# Side-chain replacements in a minibinder against the ribonuclease P protein component

The target is the ribonuclease P protein component from Hyphomicrobiales.

Target sequence: MRRLKKRAQFLRAARGTRVARRGFVLQAVAVADPAPGVGYTVTKKVGNAPQRNRIKRRLREAVRACAGGFSGNHDYVLIGRRESLEQPFEALTGDLAKALGRIHGQPGGQGKQPARQRQAALRRSGDDV

Starting minibinder sequence: QYLPFENSSPAAQRRYRRRGRALVRALVRAGRIRNADDAMELIFALADIDPPVGEYLYFKYMDD

Structure prediction before any mutation:
């Protein structure tokens, strides 16, 4: 996976889809690059520098544990929240897996097919409005 | 479209910074920004309403 480092990449993801969880907000946006990209950030108000660095480190570890859920042609940004300092690691990875499933319509082990079982937007010629 | 904050002229960047700072000060005084989550929600809201100002605040207050 690519590591996002350029401000433009973070800004683009900020306008994409977002899913909020207890320990982070996950942002995703479609991009031309075939490899998935992942960036990490926190607000400065979430804690002091050691705490902010620990939040980002825990999120990087969670991303590594969920690497298979990240799709090509997407950039992702995780915005760390304070609660990720105290969440058990398994809860953090579980939340991340579910958030990725929500973004990509894959339930991560939840019964039914993705949103496709409904007529999503029309395909090919006539799209829904 | 709009030019991203970073690609805007120096004069435009100064205006966006002034507006962003004034908005944050006003919201802090009003009790609307009290914690990290409030700040994050402001930044996301501005991404749609006033993107160059939202981008400035993103990079001022986010630690990537």
């Amino acid at each position: 996976m690519r590591r996002l480092k350029k401000r433009a990449q973070f800004l683009r993801a900020a306008r994409g889809t977002r899913v909020a969880r207890r320990g982070f907000v996950l942002q995703a946006v479609a991009v031309a690059d075939p490899a998935p990209g992942v960036g990490y950030t926190v607000t400065k108000k979430v804690g002091n520098a050691p705490q902010r660095n620990r939040i980002k480190r825990r999120l990087r570890e969670a991303v590594r544990a969920c690497a298979g859920g990240f799709s090509g042609n997407h950039d992702y940004v995780l915005i760390g929240r304070r609660e990720s300092l105290e969440q058990p690691f398994e809860a953090l990875t579980g939340d991340l897996a579910k958030a990725l499933g929500r973004i990509h319509g894959q339930p991560g082990g939840q019964g039914k097919q993705p949103a496709r079982q409904r007529q999503a937007a029309l395909r090919r010629s006539g799209d829904d409005v | 479209q709009y030019l991203p904050f970073e690609n805007s002229s120096p004069a435009a960047q100064r205006r966006y910074r002034r507006r962003g700072r004034a908005l944050v000060r006003a919201l802090v005084r009003a009790g609307r920004i009290r914690n990290a989550d409030d700040a994050m929600e402001l930044i996301f809201a501005l991404a749609d309403i006033d993107p160059p100002v939202g981008e400035y605040l993103y990079f001022k207050y986010m630690d990537d």

All structures and effects on binding described here are computational predictions, not experimental measurements.

## F59H and M62Y

In the starting binder, Phe59 in helix 3 rests against target Arg7, and Met62 in the C-terminal loop contacts target Thr41, Val42, Thr43 and Ile79. The variant with F59H and M62Y scores far below the start. It has no reliably modelled binding position, and the loss cannot be assigned to either replacement.

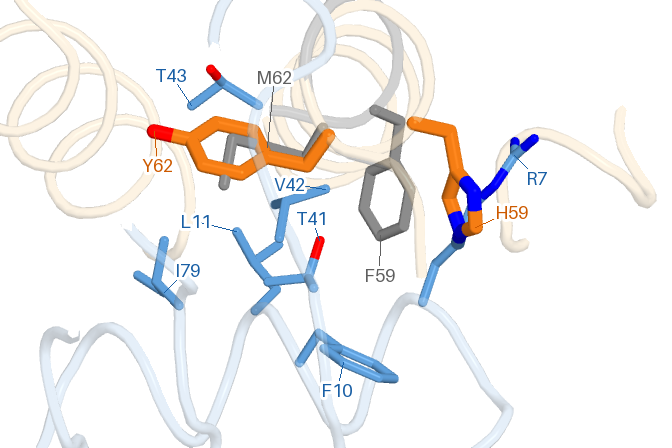
F59H and M62Y near target Arg7, Thr41, Val42, Thr43 and Ile79, with old side chains in gray, new ones in orange and target residues in blue. Throughout, dashed lines are the polar contacts of just the one model drawn; some don't hold up in repeat predictions, and the text doesn't count them.

## E41M

E41M replaces a helix 2 glutamate that forms a salt bridge with target Arg18. Predicted affinity is essentially unchanged, and the starting design is retained. Met41 makes no consistent contact with the target, which suggests that the salt bridge contributes little.

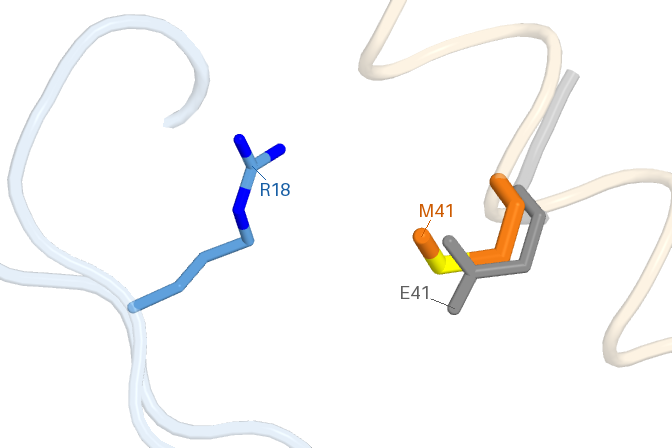
E41M beside target Arg18.

## E41W and F44E

E41W alters the same glutamate, while F44E replaces a helix 2 ring lying against target Arg18, Val25, Gln27 and Ile79. The calculation strongly disfavors the pair and yields no dependable complex. A carboxylate may be costly to bury near the target's valine and isoleucine, although the bulky tryptophan could also be responsible.

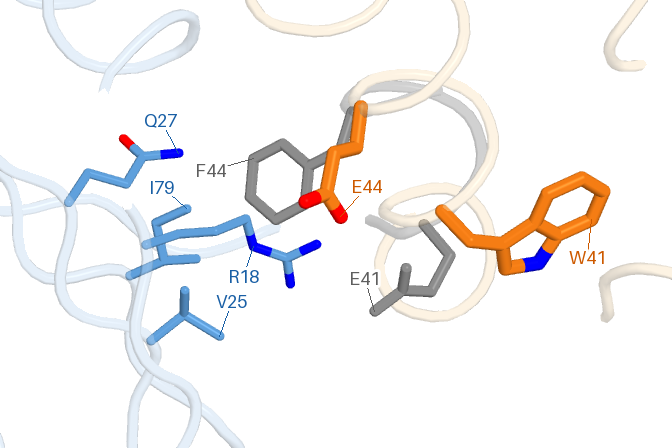
E41W and F44E with target Arg18, Val25, Gln27 and Ile79, superimposed on the earlier design's pose.

## M62Q

M62Q puts an amide in place of the thioether that contacts target Thr41, Val42, Thr43 and Ile79. Predicted affinity decreases sharply, and the binder's placement becomes uncertain. Because glutamine is close to methionine in length, its polarity is the likely problem in this partly nonpolar site.

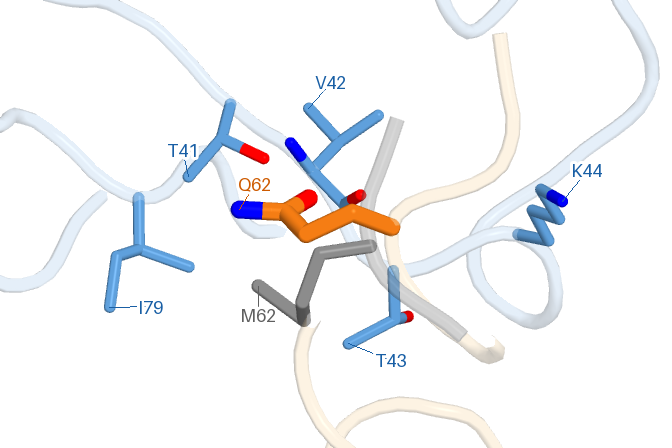
M62Q overlaid on the earlier pose, with target Thr41, Val42, Thr43, Lys44 and Ile79.

## A47E

Ala47 in binder helix 2 only grazes target Arg15, and A47E gives it a longer, acidic side chain. This replacement is predicted to weaken binding greatly. No trustworthy structure is available to show why, but glutamate may lack the room or the geometry to pair with the arginine.

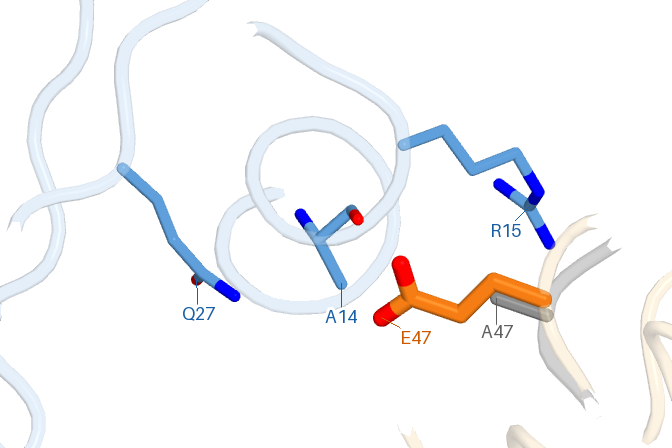
A47E overlaid on the earlier pose, near target Ala14, Arg15 and Gln27.

## Y2E

Tyr2, in the binder's N-terminal loop, lies against target Arg15 and hydrogen-bonds to it. With Y2E, the variant scores far above the start and becomes the best design so far.

Glu2 forms a salt bridge with target Arg12 and contacts Ala8, while binder Leu3 settles against target Arg7 and Ala8. The salt bridge from binder Glu6 to target Arg7 is lost, as is the contact of binder Asp64 with target Thr41. The gain probably reflects both charge pairing and a better seating of the loop on this arginine-rich helix.

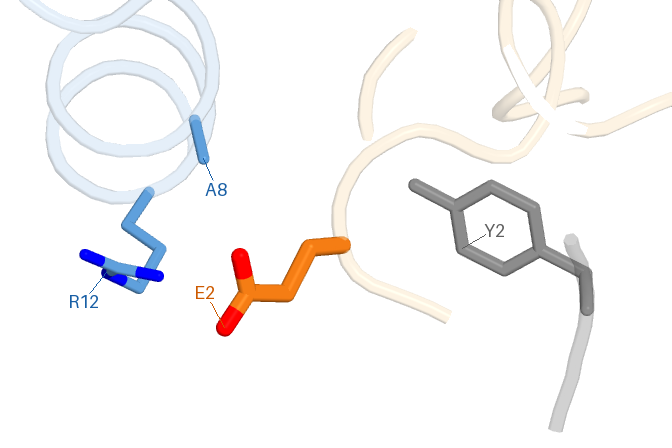
Y2E with target Ala8 and Arg12, the old binder superimposed on the new pose.

## E55W

In the design carrying Y2E, Glu55 of helix 3 touches target Leu11. Replacing it through E55W causes a large decrease in predicted affinity. Trp55 reaches target Leu11 and Ala14, and binder Glu6 regains its salt bridge with target Arg7, but binder Tyr58 loses contact with Leu11. The indole may disturb neighboring packing, and removing an acid near a basic surface may add to the cost.

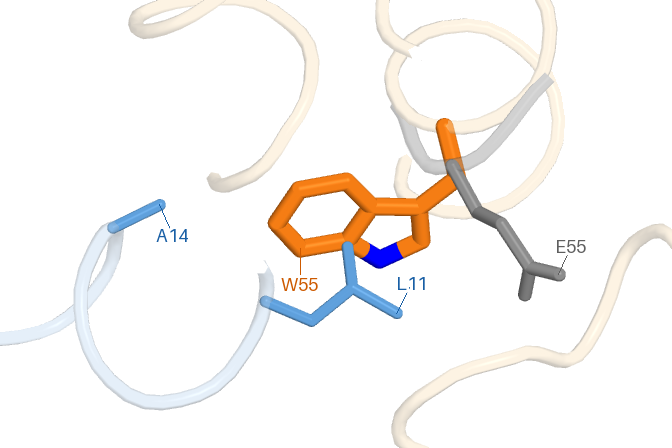
E55W beside target Leu11 and Ala14.

## Y58F and M62F

Y58F removes the hydroxyl from a helix 3 ring that meets target Phe10 and Leu11, and M62F makes the residue facing target Thr41, Val42, Thr43 and Ile79 aromatic. The variant scores below the best design so far. Phe58 keeps both partners, whereas Phe62 loses Thr41 and binder Ala36 separates from target Lys45. A rigid ring may fit position 62 less well than methionine, though the two replacements are not tested separately.

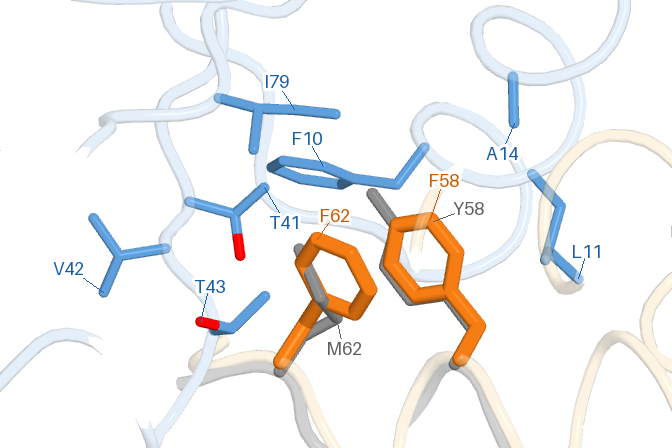
Y58F and M62F with target Phe10, Leu11, Thr41, Val42, Thr43 and Ile79.

## E2D and Y58D

E2D shortens the acid that contacts target Ala8 and Arg12, while Y58D exchanges the ring on target Phe10 and Leu11 for a carboxylate. Together they are predicted to weaken binding severely, and no well-defined complex emerges. Loss of nonpolar packing at position 58 is a plausible cause, but the shorter reach of Asp2 could contribute.

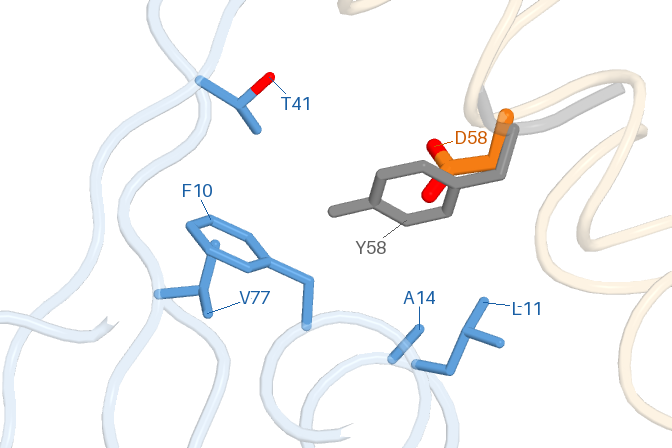
Y58D overlaid on the earlier pose, among target Phe10, Leu11, Ala14, Thr41 and Val77.

## M62W

M62W introduces the largest aromatic side chain where methionine meets target Thr41, Val42, Thr43 and Ile79. The calculation disfavors it. Trp62 holds the first three contacts but not Ile79. Binder Tyr61 gains a backbone hydrogen bond to target Thr43, and binder Ala36 again leaves target Lys45. The site appears to suit a slender, flexible, nonpolar side chain better than a broad ring.

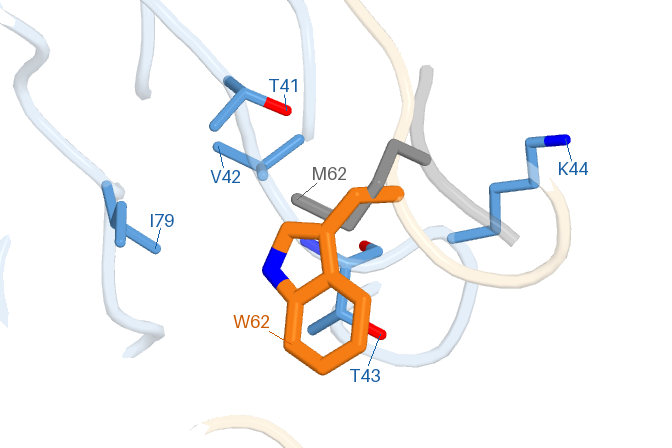
M62W with target Thr41, Val42, Thr43, Lys44 and Ile79.

## D37Y and K60W

Binder Asp37 in helix 2 forms a salt bridge with target Arg81, and binder Lys60 in helix 3 hydrogen-bonds through its backbone to target Lys44. With D37Y and K60W, predicted affinity decreases steeply.

Tyr37 only brushes target Ala20 and Val25, while Trp60 preserves the backbone bond. Binder Phe59 adds a backbone bond to target Lys44, and binder Met62 loses target Thr41. The missing salt bridge is a likely explanation, although an effect of Trp60 cannot be excluded.

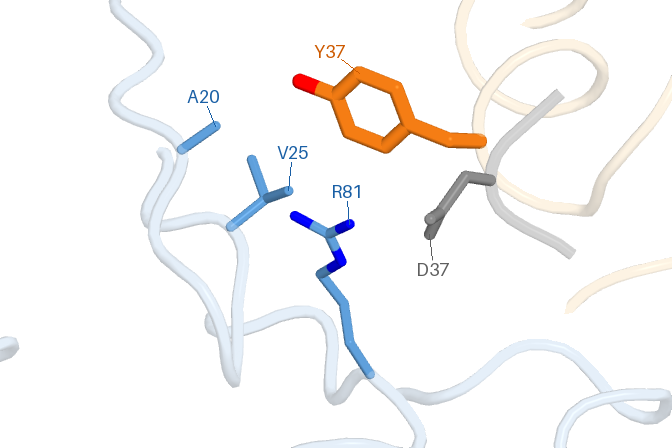
D37Y near target Ala20, Val25 and Arg81.

## A47Y

A47Y places a large ring at the helix 2 position where alanine scarcely reaches target Arg15. This variant scores below the best design so far. Tyr47 contacts target Leu11, Ala14 and Arg15, and this added packing does not explain the decline. Taken with A47E, the result suggests that the position prefers a small residue.

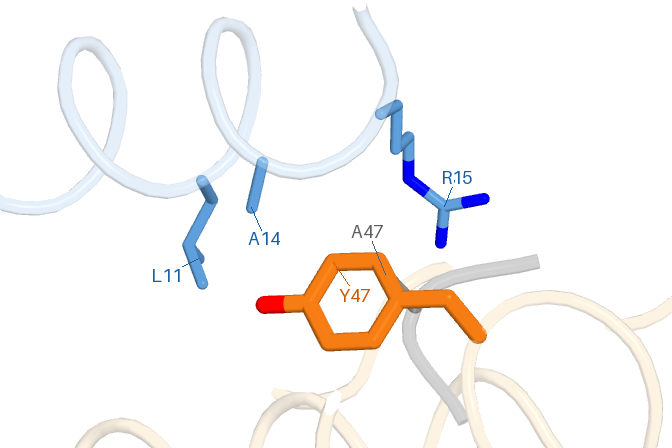
A47Y with target Leu11, Ala14 and Arg15.

## D64Q

The binder's last residue, Asp64, has no persistent target contact in the best design so far, and D64Q makes its side chain longer and neutral. Predicted affinity increases, so D64Q is carried forward alongside Y2E.

Gln64 lies against target Phe10 and Thr41, hydrogen-bonds to Thr41 and makes a backbone hydrogen bond to target Lys56. Elsewhere, binder Phe44 gains target Ala14, and binder Met62 loses target Ile79. The extra methylene and an amide able to donate hydrogen bonds probably help anchor the terminus.

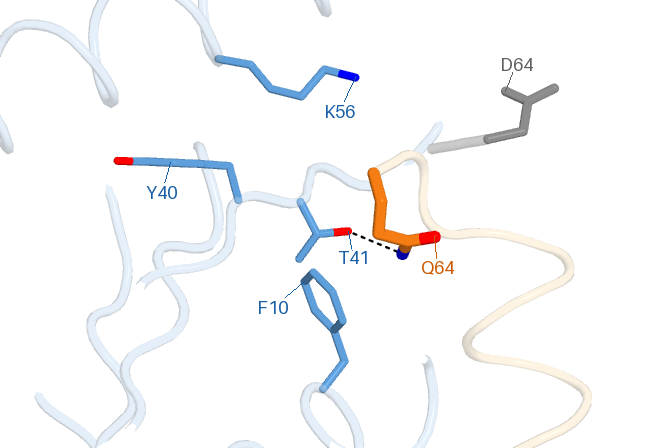
D64Q with target Phe10, Tyr40, Thr41 and Lys56, the old binder superimposed on the new pose.

## F44W and F59M

Binder Phe44 now contacts target Ala14, Gln27 and Ile79, and binder Phe59 covers target Arg7, Phe10 and Leu11. The combination of F44W and F59M is heavily disfavored by the calculation.

Trp44 lies on target Arg18, Val25 and Ile79, and Met59 keeps only Arg7. Binder Glu6, Glu55 and Tyr58 also engage that arginine, but binder Met40 loses target Val25, and Gln64 loses its hydrogen bond to target Thr41. Crowding at position 44, reduced packing at position 59, or both may account for the result.

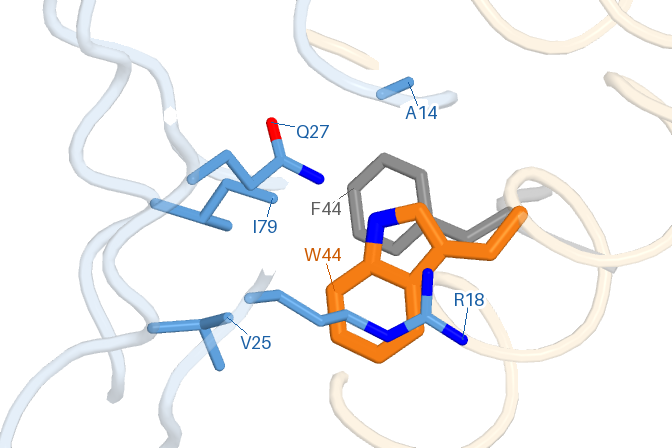
F44W among target Ala14, Arg18, Val25, Gln27 and Ile79.

## F44N and D48K

In helix 2, F44N substitutes a small amide for the ring on target Ala14, Gln27 and Ile79, and D48K reverses the charge of an aspartate paired with target Arg15. The pair is predicted to strengthen binding, and both replacements join the best design so far.

Asn44 hydrogen-bonds to target Gln27, and Lys48 lies along target Arg15. A well-placed hydrogen bond and packing by the lysine's methylenes may offset the lost interactions. The contacts do not fully explain why giving up a ring and a salt bridge helps, and neither replacement can be credited alone.

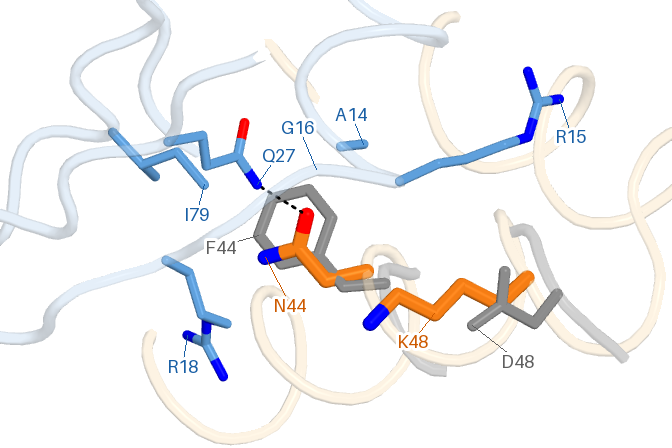
F44N and D48K with target Ala14, Arg15, Arg18, Gln27 and Ile79.

## D37E and Q64L

D37E lengthens the acid paired with target Arg81, and Q64L removes the amide from the residue that engages target Phe10, Thr41 and Lys56. The variant scores far below the best design so far.

Glu37 keeps the salt bridge, and both it and binder Met40 rest against Arg81. Leu64 retains Phe10 and the backbone bond to Lys56 but loses all contact with Thr41. This is consistent with a useful role for the glutamine amide, although the longer acid may also carry a penalty.

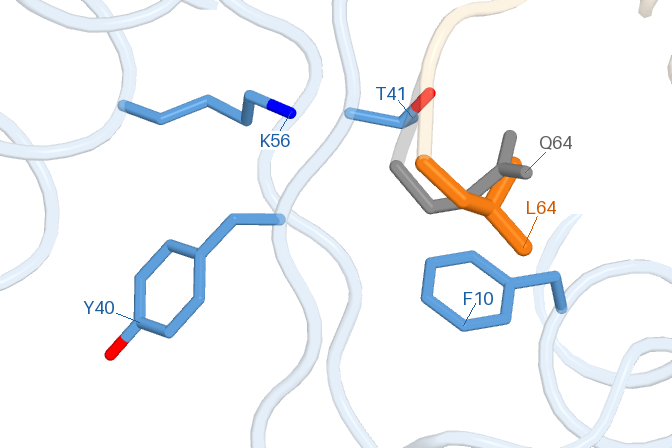
Q64L near target Phe10, Tyr40, Thr41 and Lys56.

## F59Y

F59Y adds a hydroxyl to the helix 3 ring, which at this stage contacts target Arg7 and Leu11. Predicted affinity decreases. Tyr59 keeps only Arg7, binder Gln64 trades its hydrogen bond with target Thr41 for one to the backbone of target Lys5, and binder Asp37 approaches the like-charged target Glu83. Accommodating the hydroxyl may draw the ring off the leucine and shift the binder's terminus.

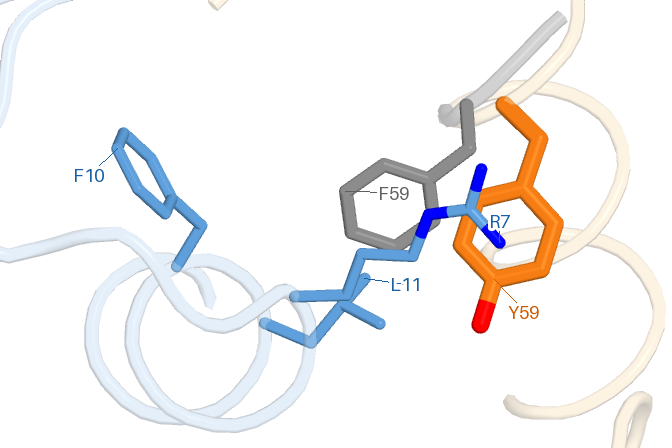
F59Y with target Arg7, Phe10 and Leu11.

## E55I

E55I replaces the glutamate touching target Leu11 with a branched, nonpolar residue. The calculation strongly disfavors this variant and leaves its binding position unresolved. Since tryptophan also fares poorly here, the negative charge of Glu55 near the target's basic helix may matter more than added nonpolar surface.

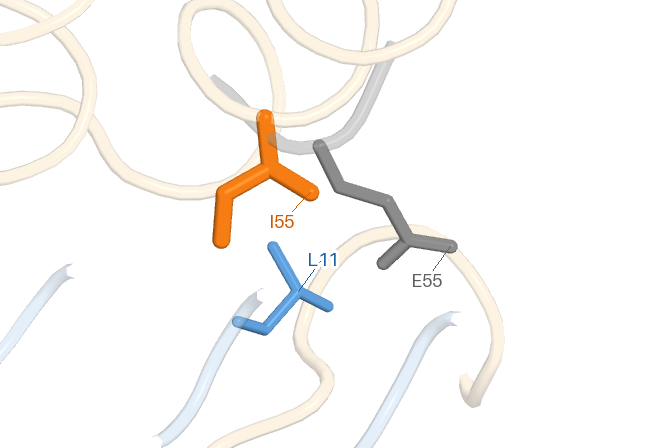
E55I beside target Leu11.

## The final design and what the predictions favor

The best design overall carries Y2E, F44N, D48K and D64Q. It scores far above the start, and its interface is modelled with confidence.

Final sequence: QELPFENSSPAAQRRYRRRGRALVRALVRAGRIRNADDAMELINALAKIDPPVGEYLYFKYMDQ

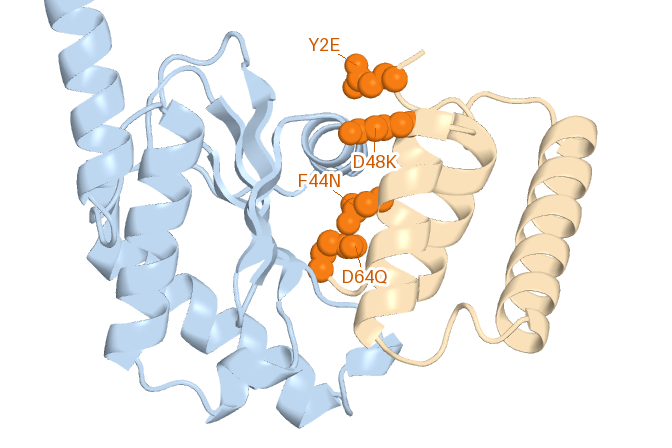
The final complex, with the target in pale blue, the binder in pale orange and side chains that differ from the start as orange spheres.

Against this basic target, the predictions favor acids at particular binder positions. Glu2 pairs with target Arg12, Asp37 pairs with target Arg81, and glutamate is preferred at position 55. Binder Asp63, which is never varied, bridges target Arg52 and Lys56. Not every salt bridge appears necessary, since Glu41 can give way to methionine, and Lys48 is favored when accompanied by Asn44 and its hydrogen bond to target Gln27.

For packing, the predictions favor Tyr58 on target Phe10 and Leu11, Phe59 on target Arg7 and Leu11, and a flexible, nonpolar Met62 along target Thr41 to Thr43. They also favor a neutral amide at binder position 64 that can hydrogen-bond to target Thr41. Packing by the untested binder residues Ala36 and Met40, and backbone bonds from binder positions 60 and 61 to target Lys44, support this arrangement.

The replacements to avoid, on these calculations, are glutamine or tryptophan at position 62, glutamate or tyrosine in place of the small Ala47, bulky nonpolar residues at position 55 and a hydroxyl on Phe59. A larger side chain that touches more of the target does not by itself increase predicted affinity.